# Fitting a helical minibinder to RecX

This site on the regulatory protein RecX from Alteromonadaceae mixes nonpolar side chains with arginines, lysines and acidic residues. The chemical problem is to cover the greasy parts while leaving each charge either a partner or access to water. The binder has 63 residues, with an acidic opening loop and two helices.

Target sequence: MSDNDVKIINHSITRLLARREHSRHELYSKLALKGLDPDLIKQQLALFVEKDIQSDERYVEAFIRSRVSKGQGQQRIQLDLQQHNIDEAIILKAFEVCETDFTETALEAYRKKYADKPIEDWKDKQKRMRFLQYRGFNHQQIQNTLKVVAKE

Starting binder: DDDDFDDDPEAFQERVREFKRRIMRAVARDAEGGDPDSDKDFLLLYMLLEEFEEVFEEIEEEE

Predicted structure:
Amino acid sequence: MSDNDVKIINHSITRLLARREHSRHELYSKLALKGLDPDLIKQQLALFVEKDIQSDERYVEAFIRSRVSKGQGQQRIQLDLQQHNIDEAIILKAFEVCETDFTETALEAYRKKYADKPIEDWKDKQKRMRFLQYRGFNHQQIQNTLKVVAKE
Amino acid sequence: DDDDFDDDPEAFQERVREFKRRIMRAVARDAEGGDPDSDKDFLLLYMLLEEFEEVFEEIEEEE
Repeated sequence: MSDNDVKIINHSITRLLARREHSRHELYSKLALKGLDPDLIKQQLALFVEKDIQSDERYVEAFIRSRVSKGQGQQRIQLDLQQHNIDEAIILKAFEVCETDFTETALEAYRKKYADKPIEDWKDKQKRMRFLQYRGFNHQQIQNTLKVVAKE
Repeated sequence: DDDDFDDDPEAFQERVREFKRRIMRAVARDAEGGDPDSDKDFLLLYMLLEEFEEVFEEIEEEE
């Protein structure tokens, strides 16, 4: 038990959080890679959480905003967030209050990838649908996108 | 970092200012509440204030 190790942990958490939001799990993982005592890391992270200096809620909000700007749909974003060991209630609440129009996001992602290139054949259409599916858009968002671009 | 945050200098500085406000809010909350284990909270808050100054200097050098 070293006061020096506590200072190193707190210094590292502070530097990481000052630059952007981090999940509790992400902070733990980065600090554990430095070879610091896992129990001490958990203890200090609990203090940062208690003081509201670290928040998984704020992290999720920032994560969603970032992924939407990259043209991702809710299904992909939610899947990736679930791997960050975040309380599922936090993820669901964030999407409930989210104002993103994922139908518009799907259209924007399609146009960025394919621009004005006409769909060549049935095989190409399936490839473009799979691209949007892998981006995490649901079936109705994909169908809407294909309907809109067919009229143009 | 696996998250792609906006690296625009003004957006970055606003995140740092928001972090400072969050630290100051925590300090004010502890001054009101009193904590039987105040030595740990005191060390944490002092360390955060010192680290904020270093982070702010680093950001100014990046501009």

All structures and outcomes here are computed rather than measured, and real binding may differ. Each mutant is made from the best binder so far, called the parent, and compared with it.

## Helix 2 and the central patch

Problem. Binder I59, on helix 2, has no stable target contact. Where does I59V land relative to the parent?

Solution. On par in predicted binding, so the parent stays. V59 also lacks a partner, though the pose shifts and binder R22 trades a salt bridge with target E21 for one with target D52.

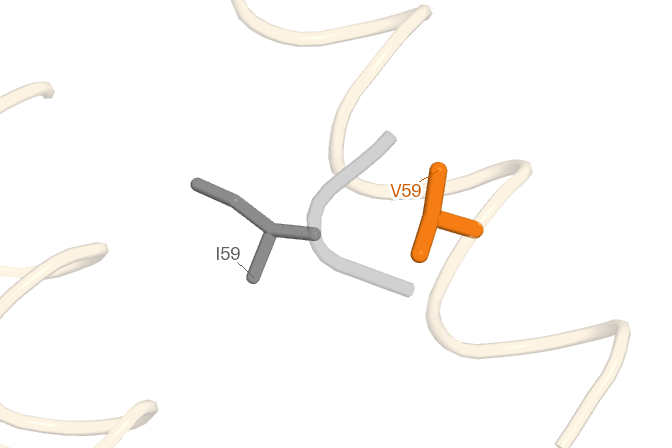
I59V, with the old binder laid onto the new pose, the old side chain gray and the new orange; target residues, blue elsewhere, are too distant to draw. The close-ups each come from a single predicted structure, whose polar contacts are dashed; the text goes by what most predictions agree on, which may be fewer bonds.

Problem. Binder L44 rests against target L47 and F48, and binder L48 against target T14 and F48. Should L44I+L48I go into affinity maturation?

Solution. It is optional, since modelled binding seems unaffected, and the leucines stay. I44 retains target L47, while I48 meets target F48 and I53. This surface apparently tolerates different nonpolar shapes.

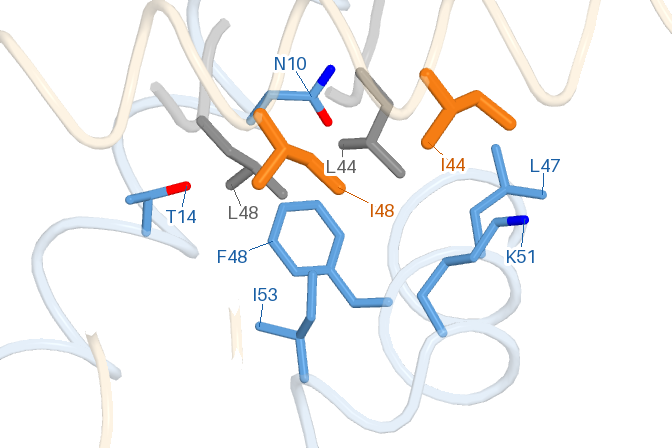
L44I+L48I beside target T14, L47, F48 and I53.

Problem. Binder F19, on helix 1, sits on a central patch formed by target T14, L17, A18 and I53. What is the likely effect of F19Y?

Solution. A predicted loss in binding, so F19 stays. The mutant cannot be placed reliably. Its added hydroxyl may be costly to bury on this largely nonpolar patch.

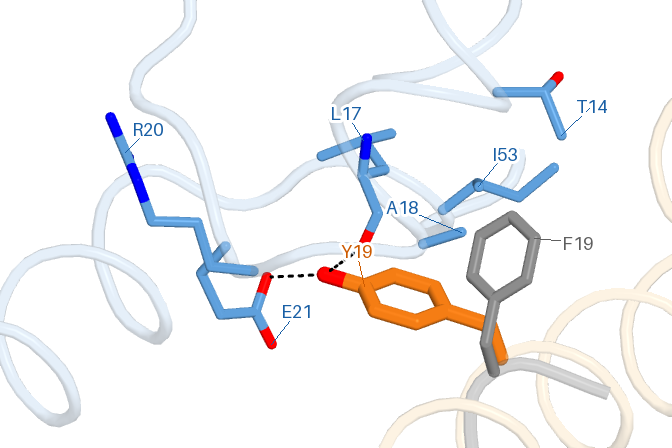
F19Y among target T14, L17, A18 and I53.

## The charged rim

Problem. Binder K40, on helix 2, grazes target Q43. Does K40E weaken or strengthen the association?

Solution. Neither, as computed, and it is set aside. E40 has no lasting contact, which may explain why reversing the charge matters little.

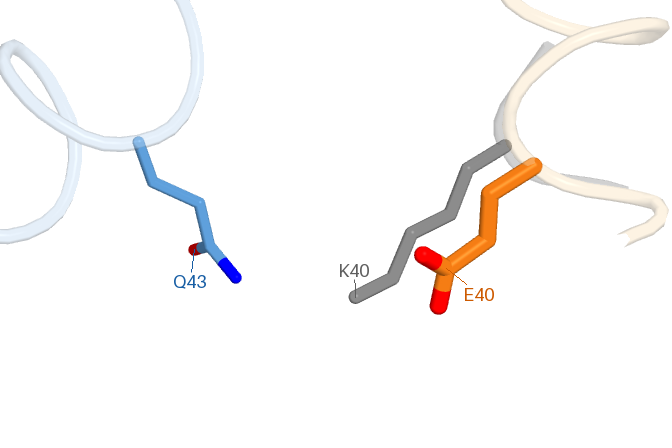
K40E near target Q43.

Problem. Binder D4, in the loop, makes a backbone hydrogen bond to target S66. On helix 2, K40 and E54 skim target Q43 and H11 respectively, and E62 pairs with target R19. Does D4E+K40R+E54V+E62N show enhanced affinity?

Solution. No, predicted affinity is comparable, and the parent stands. E4 adds a backbone hydrogen bond to target K70 and a salt bridge with target R67. R40 and N62 have no steady partners, and V54 still skims target H11. The bridges gained and lost may cancel.

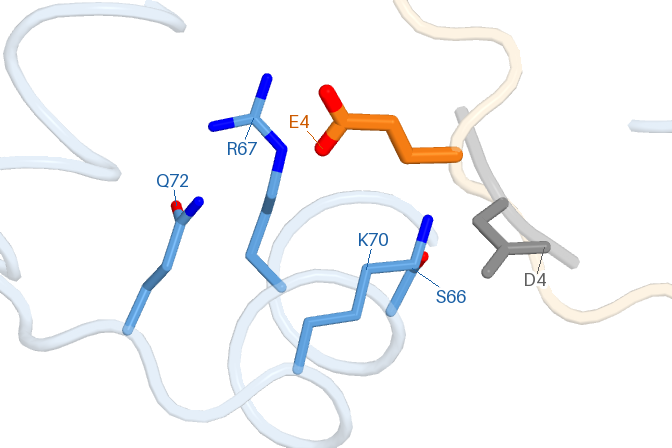
D4E with target S66, R67 and K70.

Problem. Binder R22, on helix 1, forms a salt bridge with target E21 and lies against target I53 and the like-charged R58. Does R22Q make the binder bind better?

Solution. No, expected binding stays about the same, and R22 remains. Q22 hydrogen-bonds to target E21. Relief from repulsion by target R58 may offset the lost bridge.

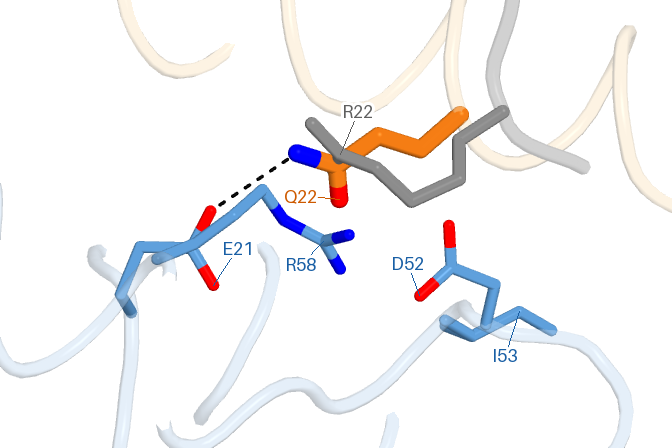
R22Q beside target E21, I53 and R58.

## The face of helix 1

Problem. Binder R15 hydrogen-bonds to the backbone of target R19, and binder F19 covers the central patch. Binder D37 on helix 2 and terminal E63 have no steady partners. Where does R15S+F19L+D37K+E63Q land?

Solution. Above the parent in predicted binding, so it becomes the new parent. S15 hydrogen-bonds to the backbone of target L17 and A18, L19 touches target T14, L17 and A18, and K37 and Q63 remain free. Binder V16 now reaches target A18. Smaller side chains may let helix 1 settle closer, though no single replacement can be credited.

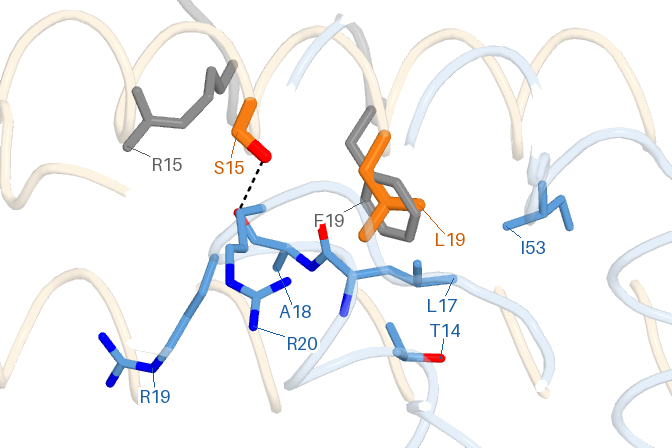
R15S+F19L against target T14, L17, A18 and R19.

Problem. Binder L19 contacts target T14, L17 and A18, while binder E54 brushes target H11. Should L19A+E54L go into affinity maturation?

Solution. No, it is predicted to undermine binding severely. No dependable pose emerges. Alanine is plausibly too small to cover the patch, although E54L could contribute.

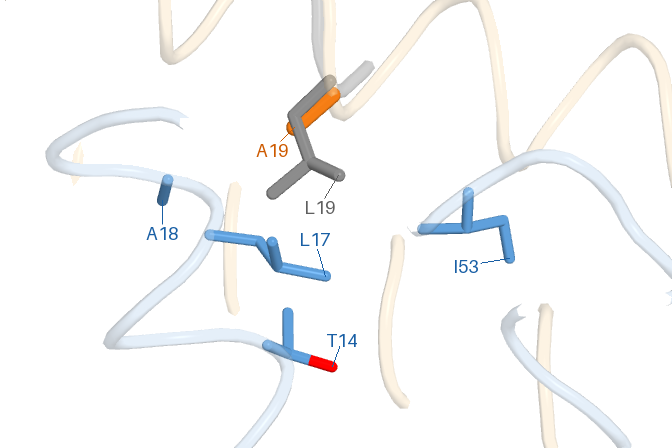
L19A with target T14, L17, A18 and I53.

Problem. Binder A26, farther along helix 1, only just reaches target K51. What is the likely effect of A26N?

Solution. A loss in modelled binding, so A26 stays. N26 leans on target K51 and hydrogen-bonds to its backbone, but the pose shifts, and binder L44 and L48 lose target L47 and F48 respectively. Making room for asparagine may cost more than its bond returns.

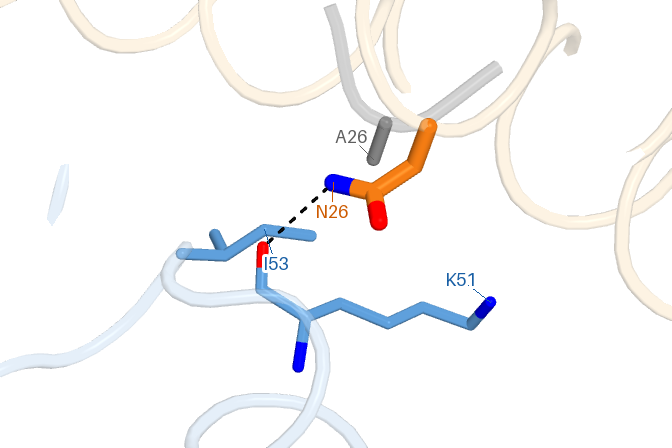
A26N beside target K51 and I53.

## The face of helix 2

Problem. Binder F52 lies against target T14. Does F52L weaken or strengthen the association?

Solution. It strengthens the predicted association and is kept. L52 still touches target T14. Helix 1 gains contacts with target A18, D52 and I53, while the loop loses some packing. The smaller leucine may let the helices seat more comfortably.

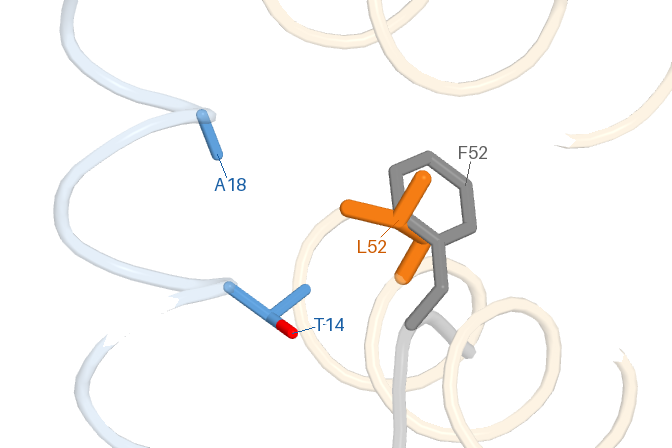
F52L near target T14 and A18.

Problem. Binder V55 touches target R15, and binder F56 has no regular partner. Does V55F+F56V show enhanced affinity?

Solution. Yes, computed affinity is enhanced, and both replacements carry forward. F55 spans target R15, A18 and R19, while V56 stays out of contact. A ring can lie along arginine side chains and cover alanine's methyl group, which may explain the gain, but neither replacement is tested alone.

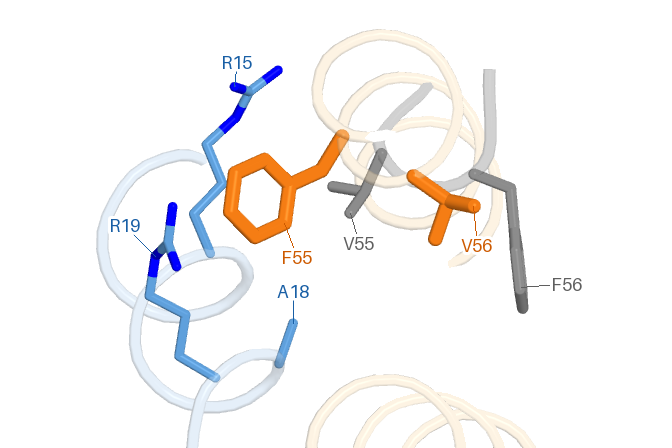
V55F+F56V with target R15, A18 and R19.

Problem. Binder L45 lightly contacts target K51 and I53, and binder M47 rests on target K7. Does L45K+M47L improve binding?

Solution. No, it is predicted to bind far worse and is dropped. K45 puts a positive charge near target K51, and L47 loses the contact methionine made. Binder D41 and L44 also lose packing. Repulsion is a plausible cause, though the two replacements cannot be separated.

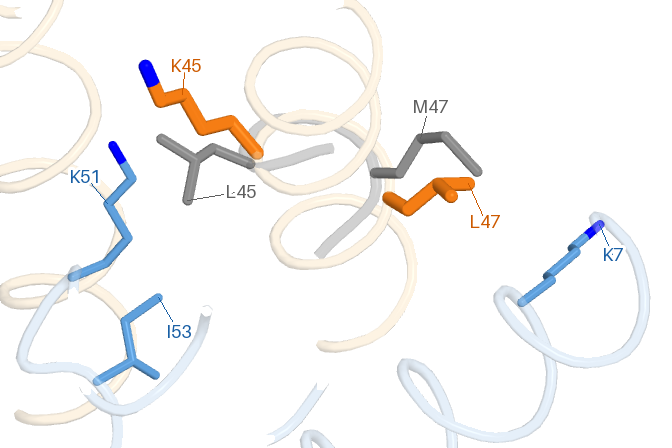
L45K+M47L near target K7, K51 and I53.

Problem. Binder L44 sits against target L47. Where does L44M land relative to the parent?

Solution. Above it in predicted binding, so M44 is adopted. It touches the same target leucine, so the contacts do not explain the gain. Flexible methionine may fit better than branched leucine or isoleucine.

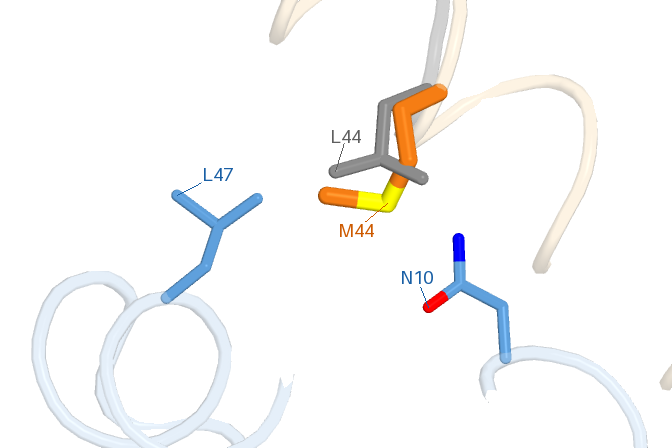
L44M beside target N10 and L47.

Problem. Binder L48 packs against target N10 and F48, while binder L52 now only grazes target T14 and A18. Should L48M+L52K go into affinity maturation?

Solution. No, modelled binding falls sharply. The pose shifts, M48 moves to target H11 and T14, K52 brushes target R15, and binder D41 loses its salt bridge with target K51. Lysine may be unwelcome beside nonpolar surface and an arginine, but M48 could share the blame.

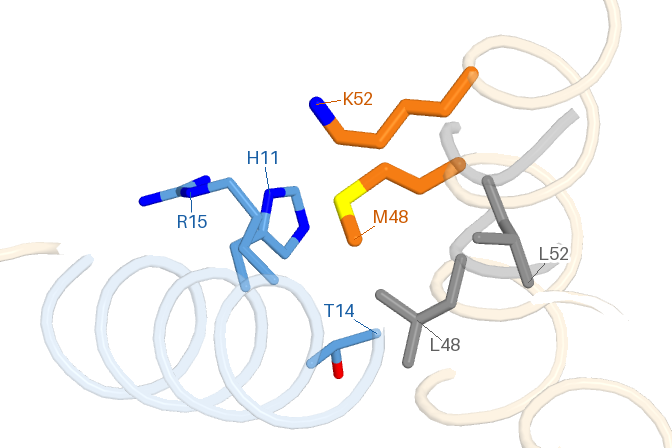
L48M+L52K with target H11, T14 and R15, the old binder laid onto the new pose.

## The flanks and outer surface

Problem. Binder R22 pairs with target E21 and lies along target R58. What is the likely effect of R22Y?

Solution. A large predicted loss in binding, so R22 stays. No pose is trustworthy. Since glutamine is tolerated here in an earlier parent, the rigid, bulky ring is a likelier cause than the missing charge.

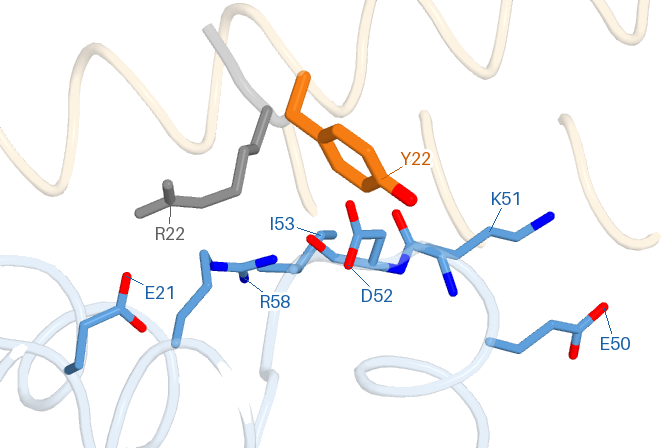
R22Y laid onto the parent's pose, near target E21, D52, I53 and R58.

Problem. Binder M24, on helix 1, makes no persistent target contact. Does M24L weaken or strengthen the association?

Solution. Neither, by prediction, and the parent is unchanged. L24 also has no partner, consistent with a conservative swap outside the interface.

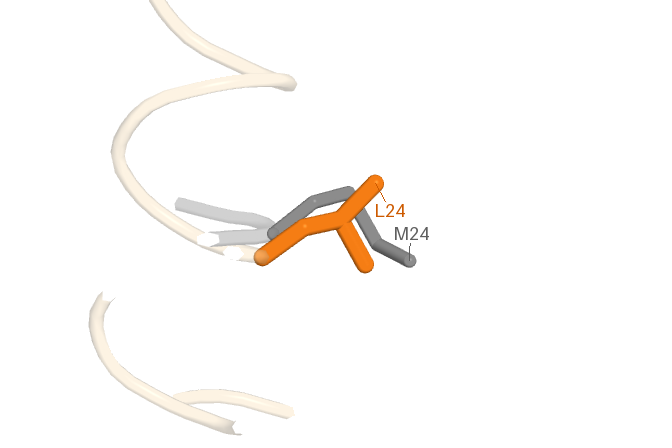
M24L, with no target residue close enough to draw.

Problem. Binder D3, in the loop, hydrogen-bonds to target S66, and R29 on helix 1 to the backbone of target K51. Binder D41 forms a salt bridge with that lysine, and binder I59 grazes target R19. Does D3L+R29W+D41V+I59Y show enhanced affinity?

Solution. No, expected affinity is greatly diminished, and the mutant is discarded. It has no reliable pose. Swapping three polar partners for hydrophobic ones may be responsible, but the individual effects are unknown.

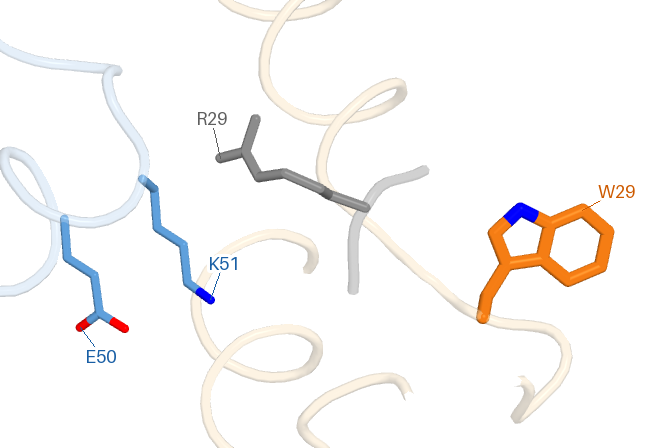
R29W laid onto the parent's pose, beside target E50 and K51.

Problem. Binder D7 in the loop, K20 on helix 1 and Y46 on helix 2 lack steady contacts, while I59 skims target R19. Does D7E+K20R+Y46Q+I59V make the binder bind better?

Solution. Yes, predicted binding goes up, and all four are kept. E7, R20 and Q46 remain free, V59 still skims target R19, and binder K37 approaches the like-charged target K51. These contacts do not explain the gain, and I59V alone makes little difference in the starting binder.

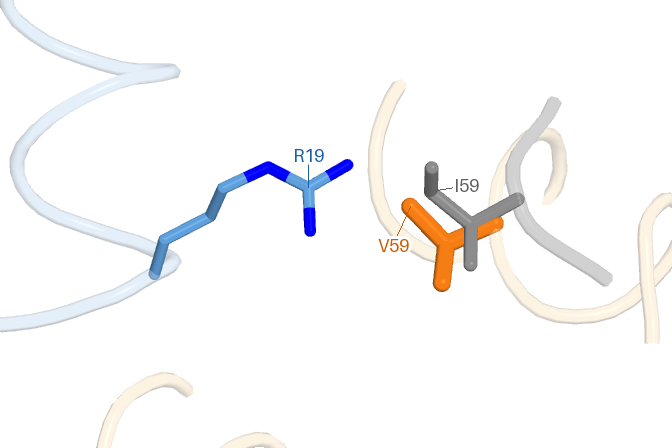
I59V near target R19.

## The whole interface

The best design carries D7E+R15S+F19L+K20R+D37K+L44M+Y46Q+F52L+V55F+F56V+I59V+E63Q. It is predicted to bind far better than the starting binder, with a confidently modelled interface.

Final binder: DDDDFDEDPEAFQESVRELRRRIMRAVARDAEGGDPKSDKDFLMLQMLLEELEEFVEEVEEEQ

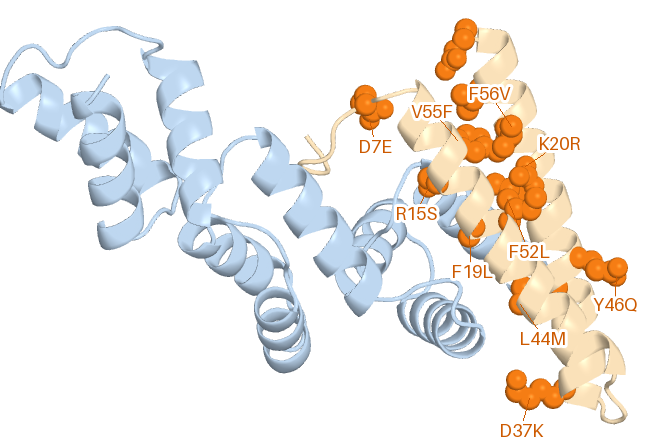
The final complex, with the target pale blue, the binder pale orange and side chains that differ from the start as orange spheres.

## What this target wants

On helix 1, the predictions favor leucine at binder position 19, over target L17 and A18, together with serine at 15 to bond to their backbone. On helix 2, they favor methionine at 44 against target L47 and leucine over phenylalanine at 52. The best design also has leucine at 48 against target N10 and F48, and an aromatic ring at 55 across target R15, A18 and R19. In the loop, binder F5 covers target Y59, A62 and F63, though it is never varied.

Salt bridges surround this packing: binder D3 with target R20, binder D30 and D41 with target K51, and binder E51 and E58 with target R15. Binder position 22 can meet target E21 with either arginine or glutamine.

The predictions disfavor tyrosine at binder positions 19 and 22, and asparagine in place of the small A26. With less certainty, because these replacements come in combinations, they also argue against alanine at 19, lysine at 45 or 52, and hydrophobic substitutes for the polar partners of target K51.